Researcher: The target is an ATP-cone domain-containing protein from Clostridiaceae.

Target sequence: MEILKKKGNIEKFNEDKLKTSILNAARDSDNPLNESDINSISKDIVDTLKKLNKNYTSSYEIFGITVNSLKKNGFKNIAKQYANHSIDV

Starting antibody Fv: VH: EVQLVESGGGLVQPGRSLRLSCTASGFTFKDFLMDWVRQAPGKGLEWVAEIVYDDDKSHTEYAESVKGRFTISRDDSKSIVYLQMNSLRTEDTALYYCTRIDESDSPDDNYITMDVWGKGTTVTVSS VL: DIQMTQSPSSVSASVGDRVTITCRASQSVVFFLNWYQQKPGKAPKLLIYKANKLYSGVPSRFSGSGSGTDFTLTISSLQPEDFASYFCQQVVFHPITFGGGTKVEME

Modeller: Every structure and outcome here is computed, and none is measured.

Researcher: The first trial is H:D54Y, with each chain numbered sequentially, H: and L: marking the antibody's heavy and light chains, and target residues unprefixed. H:Asp54, in CDR-H2, has no consistent target contact. What happens?

Modeller: The change is predicted to be deleterious. The variant has no reliable placement on the target, and the contacts don't explain why. The starting design remains the parent, the best so far, until a change beats it.

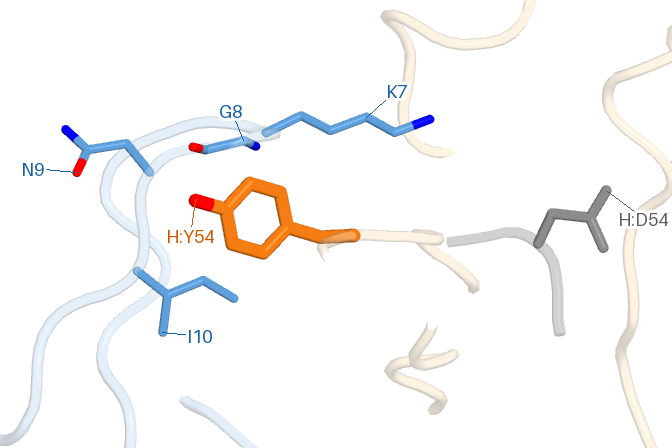
H:D54Y is overlaid on the parent's pose, with the old side chain gray, the new one orange, and target Lys7 to Ile10 blue. Throughout, dashed lines are the polar contacts of just the one model drawn; the text follows the consensus of the predictions, so the two can differ.

Researcher: L:His94, in CDR-L3, rests against Lys54 and hydrogen-bonds to Glu61 through its backbone. What about L:H94L?

Modeller: It comes out far behind in the prediction, with no dependable pose. Leucine offers no polar group, which probably suits those two charged neighbours poorly.

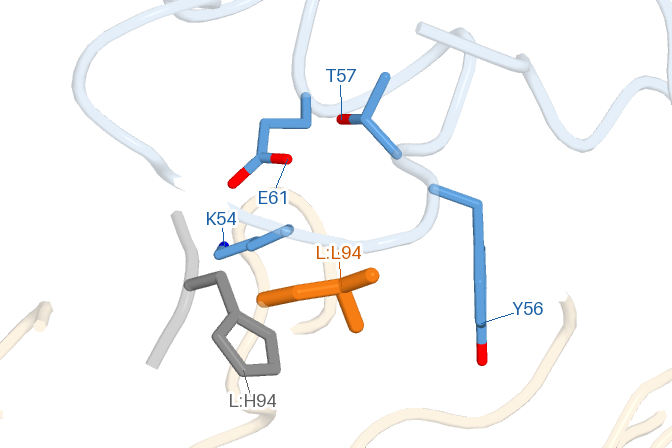
L:H94L is shown with target Lys54, Tyr56, Thr57 and Glu61.

Researcher: L:Phe32, in CDR-L1, lies against Tyr60 and Phe63. How does L:F32L fare?

Modeller: It is expected to reduce affinity. The new contacts are uncertain, but leucine may cover those aromatic residues less well than a broad, flat ring does.

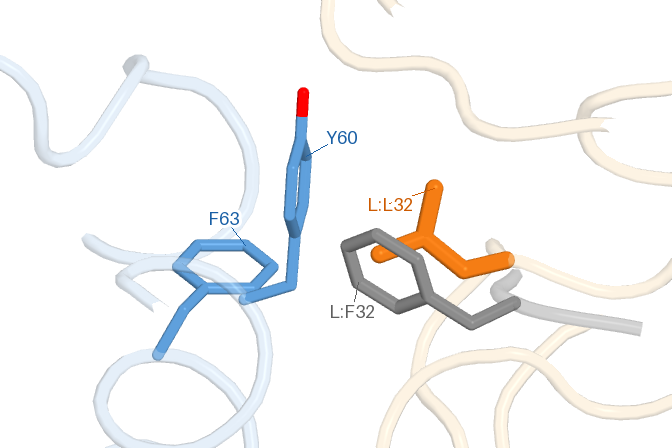
L:F32L is shown with target Tyr60 and Phe63.

Researcher: And L:H94S, at the histidine touching Lys54 and Glu61?

Modeller: That falls behind in the prediction, though less than leucine, and its placement is unresolved. Serine is polar but may be too small to preserve the packing against Lys54.

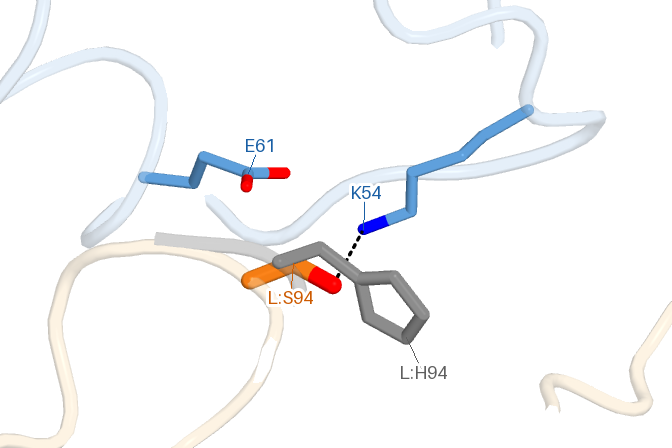
L:H94S appears beside target Lys54 and Glu61.

Researcher: H:Phe32, in CDR-H1, only grazes Lys7. What does H:F32D do?

Modeller: It is predicted to be strongly deleterious, leaving no trustworthy pose. Aspartate could in principle pair with lysine, but the ring may be needed to support its own loop.

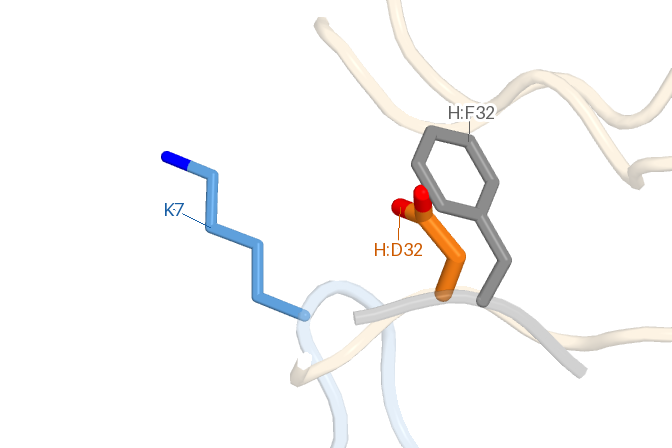
H:F32D is shown with target Lys7.

Researcher: L:Val92, in CDR-L3, lightly brushes Tyr60, Glu61 and Gly64. What about L:V92N?

Modeller: Expected affinity drops sharply, and no clear binding mode emerges. A polar amide may be costly to bury where the nonpolar valine meets the target helix.

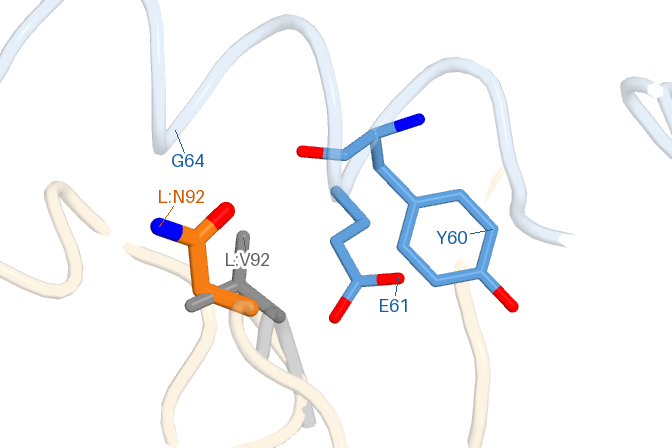
L:V92N is overlaid on the parent's pose beside target Tyr60, Glu61 and Gly64.

Researcher: H:Tyr53, in CDR-H2, contacts Lys7 and Ile10 and hydrogen-bonds to the Gly8 backbone. How does H:Y53V compare?

Modeller: It comes out behind in the prediction, without a settled pose. Valine lacks both the ring's reach and its hydroxyl, so it probably sacrifices packing and the hydrogen bond.

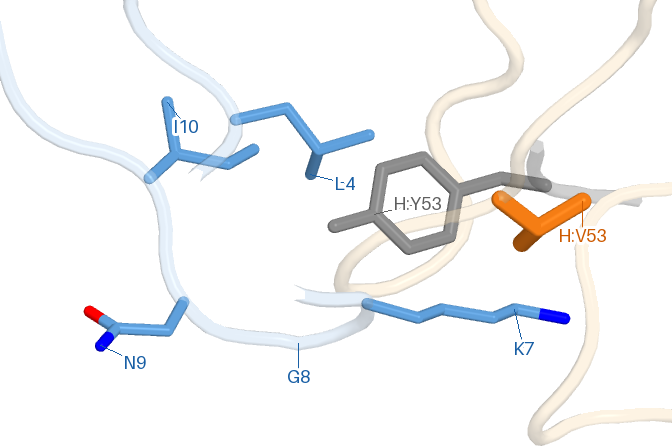
H:Y53V is overlaid on the parent's pose with target Leu4 and Lys7 to Ile10.

Researcher: What does L:V92Y do to the valine's light contact with Tyr60, Glu61 and Gly64?

Modeller: The change is predicted to be deleterious, though less so than asparagine. Its contacts can't be assigned, but tyrosine may keep some nonpolar character while being too bulky beside the helix.

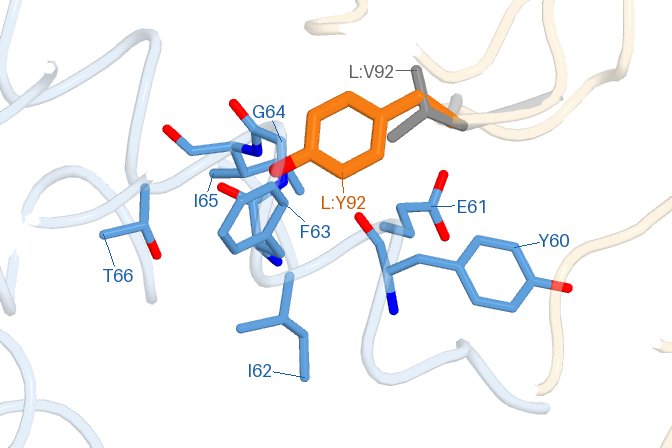
L:V92Y is overlaid on the parent's pose along target Tyr60 to Thr66.

Researcher: H:Glu50, in CDR-H2, hydrogen-bonds to Tyr56. What follows from H:E50S?

Modeller: A large loss of affinity is expected, with the complex poorly defined. Serine is probably too short for that bond, and removing the charge may also disturb the antibody's own loops.

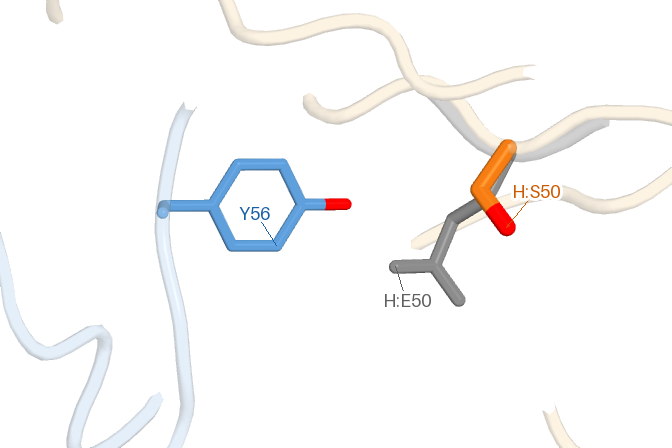
H:E50S is overlaid on the parent's pose beside target Tyr56.

Researcher: L:H94E puts an acid in place of the histidine contacting Lys54 and Glu61. What is the result?

Modeller: The prediction puts it far behind, with no reliable placement. Repulsion from Glu61 plausibly outweighs any attraction to Lys54.

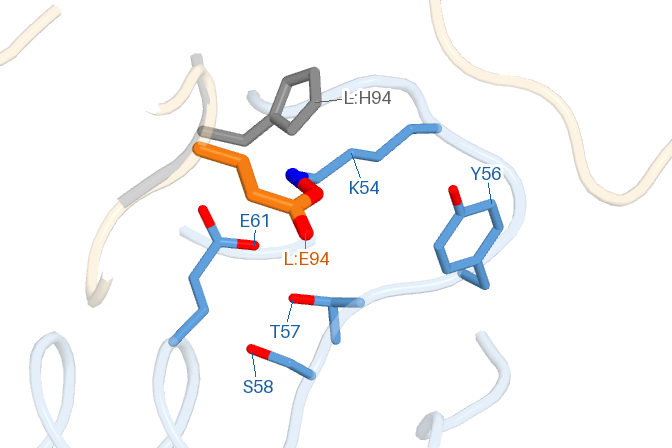
L:H94E is shown with target residues including Lys54, Tyr56 and Glu61.

Researcher: H:Asp108, in CDR-H3, just reaches Val89. What about H:D108M?

Modeller: It is expected to reduce affinity, and its pose is uncertain. So faint a contact explains little, though aspartate may suit an exposed loop better than a hydrophobic side chain.

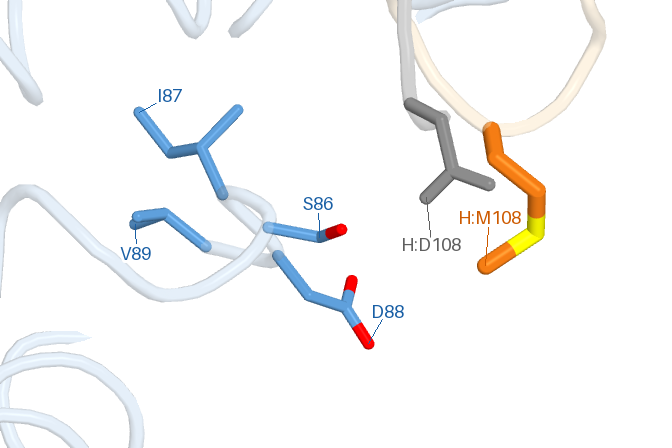
H:D108M appears with target Ser86 to Val89.

Researcher: H:Ser58, in CDR-H2, skims Asn55 and Tyr56. How does H:S58L fare?

Modeller: It is predicted to be highly deleterious. No convincing pose emerges, but leucine may crowd a spot that accommodates a small polar residue.

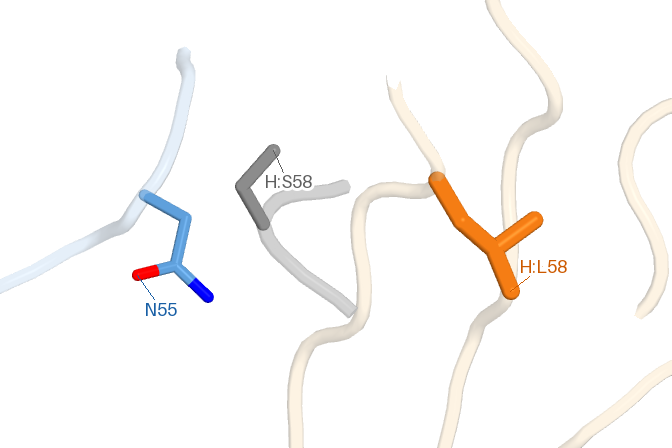
H:S58L is overlaid on the parent's pose beside target Asn55.

Researcher: H:Val52, in CDR-H2, nestles against Leu4, Lys7 and Tyr56, with its backbone hydrogen-bonded to Lys7. And H:V52D?

Modeller: That comes out far behind in the prediction and can't be placed reliably. Burying a charge against Leu4 and Tyr56 is probably costly, even with a lysine nearby.

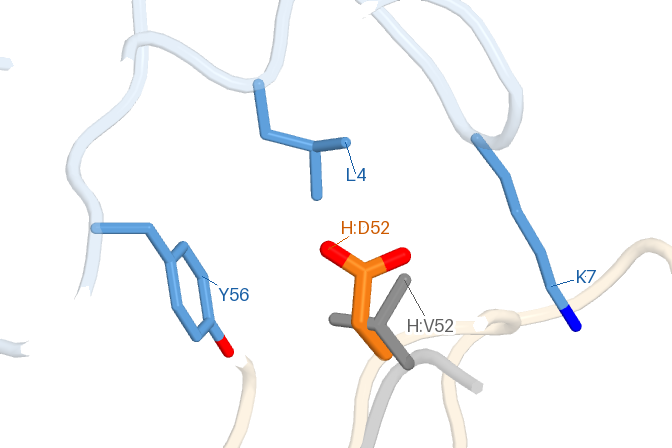
H:V52D is overlaid on the parent's pose among target Leu4, Lys7 and Tyr56.

Researcher: H:Asp102, in CDR-H3, has no consistent target contact. What does H:D102W do?

Modeller: It is predicted to be beneficial, and this variant becomes the parent. Tryptophan makes no lasting target contact either. Elsewhere, H:Glu103 gains a hydrogen bond to Tyr60, the H:Pro107 backbone gains one to Ser86, and H:Glu61 forms a salt bridge with Lys54. Meanwhile, Tyr56 loses its bond to H:Glu50 and its packing with H:Val52. The effect seems indirect, perhaps through reshaping CDR-H3. It also suggests that the Tyr56 bond alone doesn't explain the H:E50S result.

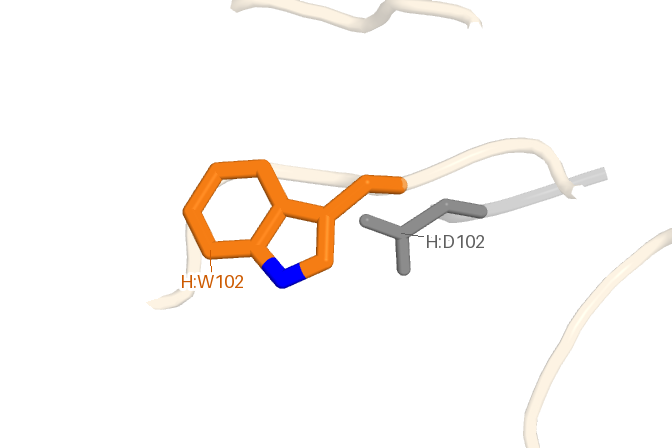
H:D102W is shown with no target residue close enough to draw.

Researcher: In this parent, L:His94 has just its backbone hydrogen bond to target Glu61. What about L:H94T?

Modeller: It is expected to enhance affinity and joins H:D102W in the parent. Threonine keeps the backbone bond, adds hydrogen bonds to Lys54 and Glu61, and leans on Lys54. L:Val92 now presses against Glu61, H:Val52 regains Tyr56, and L:Ser28 trades a hydrogen bond to Lys71 for one to Asn68.

A hydroxyl probably suits both charged partners, while threonine's methyl may supply packing that serine lacks. The serine trial uses the earlier parent, however, so the comparison doesn't isolate the methyl.

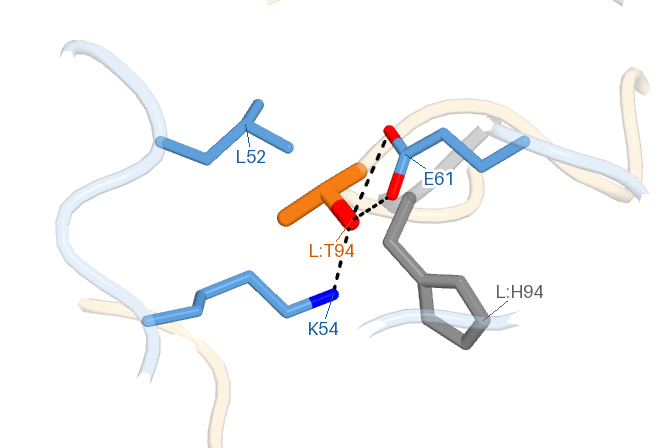
L:H94T is shown with target Leu52, Lys54 and Glu61.

Researcher: L:Val92 now sits against Tyr60 and Glu61. How does L:V92R compare?

Modeller: Predicted affinity falls steeply, so the parent stays. The variant has no dependable pose. Although Glu61 offers an opposite charge, the site probably wants something compact and nonpolar, which also fits the asparagine and tyrosine results.

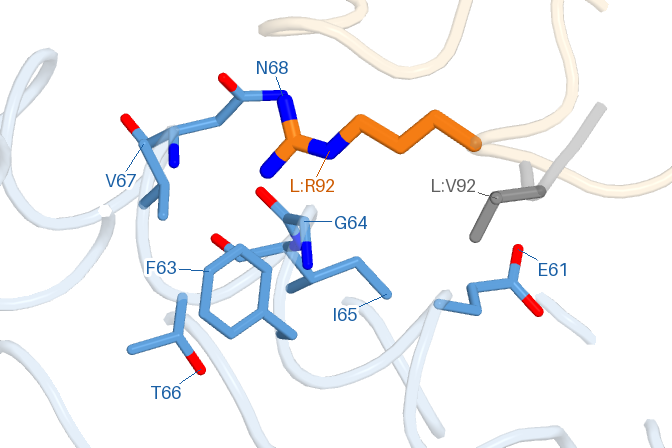
L:V92R is overlaid on the parent's pose beside target Glu61 and Phe63 to Asn68.

Researcher: H:Asp54 still has no consistent target contact. What does H:D54Y do in this parent?

Modeller: It comes out far behind in the prediction and is not kept. The tyrosine lies against Gly8, Asn9 and Ile10 and hydrogen-bonds to Asn9. However, H:Tyr53 loses its Gly8 bond and Ile10 packing, and L:Phe32 loses Ile87. The new ring may displace its neighbour from more valuable contacts, which could also account for the first trial.

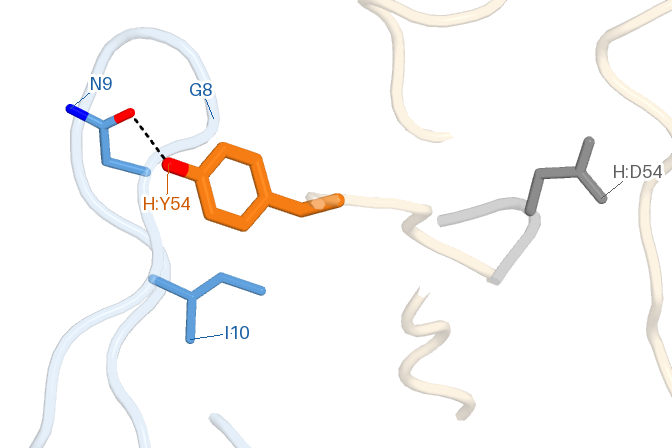
H:D54Y is shown with target Gly8, Asn9 and Ile10, with the parent overlaid on the new pose.

Researcher: Which design is best overall?

Modeller: The one carrying H:D102W and L:H94T. It comes out far ahead of the start in the prediction, with moderate confidence in its interface.

Its sequence: VH: EVQLVESGGGLVQPGRSLRLSCTASGFTFKDFLMDWVRQAPGKGLEWVAEIVYDDDKSHTEYAESVKGRFTISRDDSKSIVYLQMNSLRTEDTALYYCTRIWESDSPDDNYITMDVWGKGTTVTVSS VL: DIQMTQSPSSVSASVGDRVTITCRASQSVVFFLNWYQQKPGKAPKLLIYKANKLYSGVPSRFSGSGSGTDFTLTISSLQPEDFASYFCQQVVFTPITFGGGTKVEME

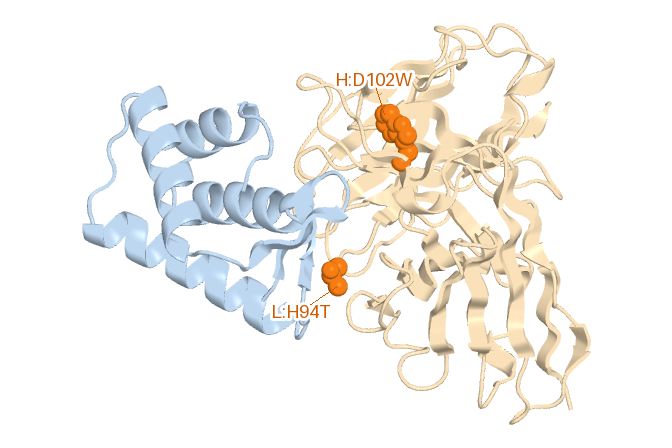
The final complex shows the target in pale blue and the binder in pale orange, with H:D102W and L:H94T as orange spheres.

Researcher: What does this target want from a binder?

Modeller: Along the target's strands, the predictions favor nonpolar H:Leu33 and H:Val52 against Leu4, an aromatic ring with a hydroxyl at H:Tyr53 for Ile10 and Gly8, and H:His59 bonding to Glu2. Along the helix from Tyr60 to Val67, they favor aromatic L:Phe31, L:Phe32 and L:Phe93, with aliphatic L:Val30, L:Val92 and H:Ile112.

Polar contacts complete the modelled interface: L:Thr94 with Lys54 and Glu61, L:Ser28 with Asn68, and CDR-H3 with Lys6, Lys7 and Tyr60, perhaps supported by H:Trp102. Preferences at positions never varied rest on modelled contacts alone.

The predictions favor keeping H:Phe32, H:Glu50, H:Asp54, H:Ser58 and H:Asp108 despite their sparse contacts. They disfavor an acid at H:52 or L:94, leucine or serine at L:94, bulk or polarity at L:92, and removing the rings at H:53 or L:32.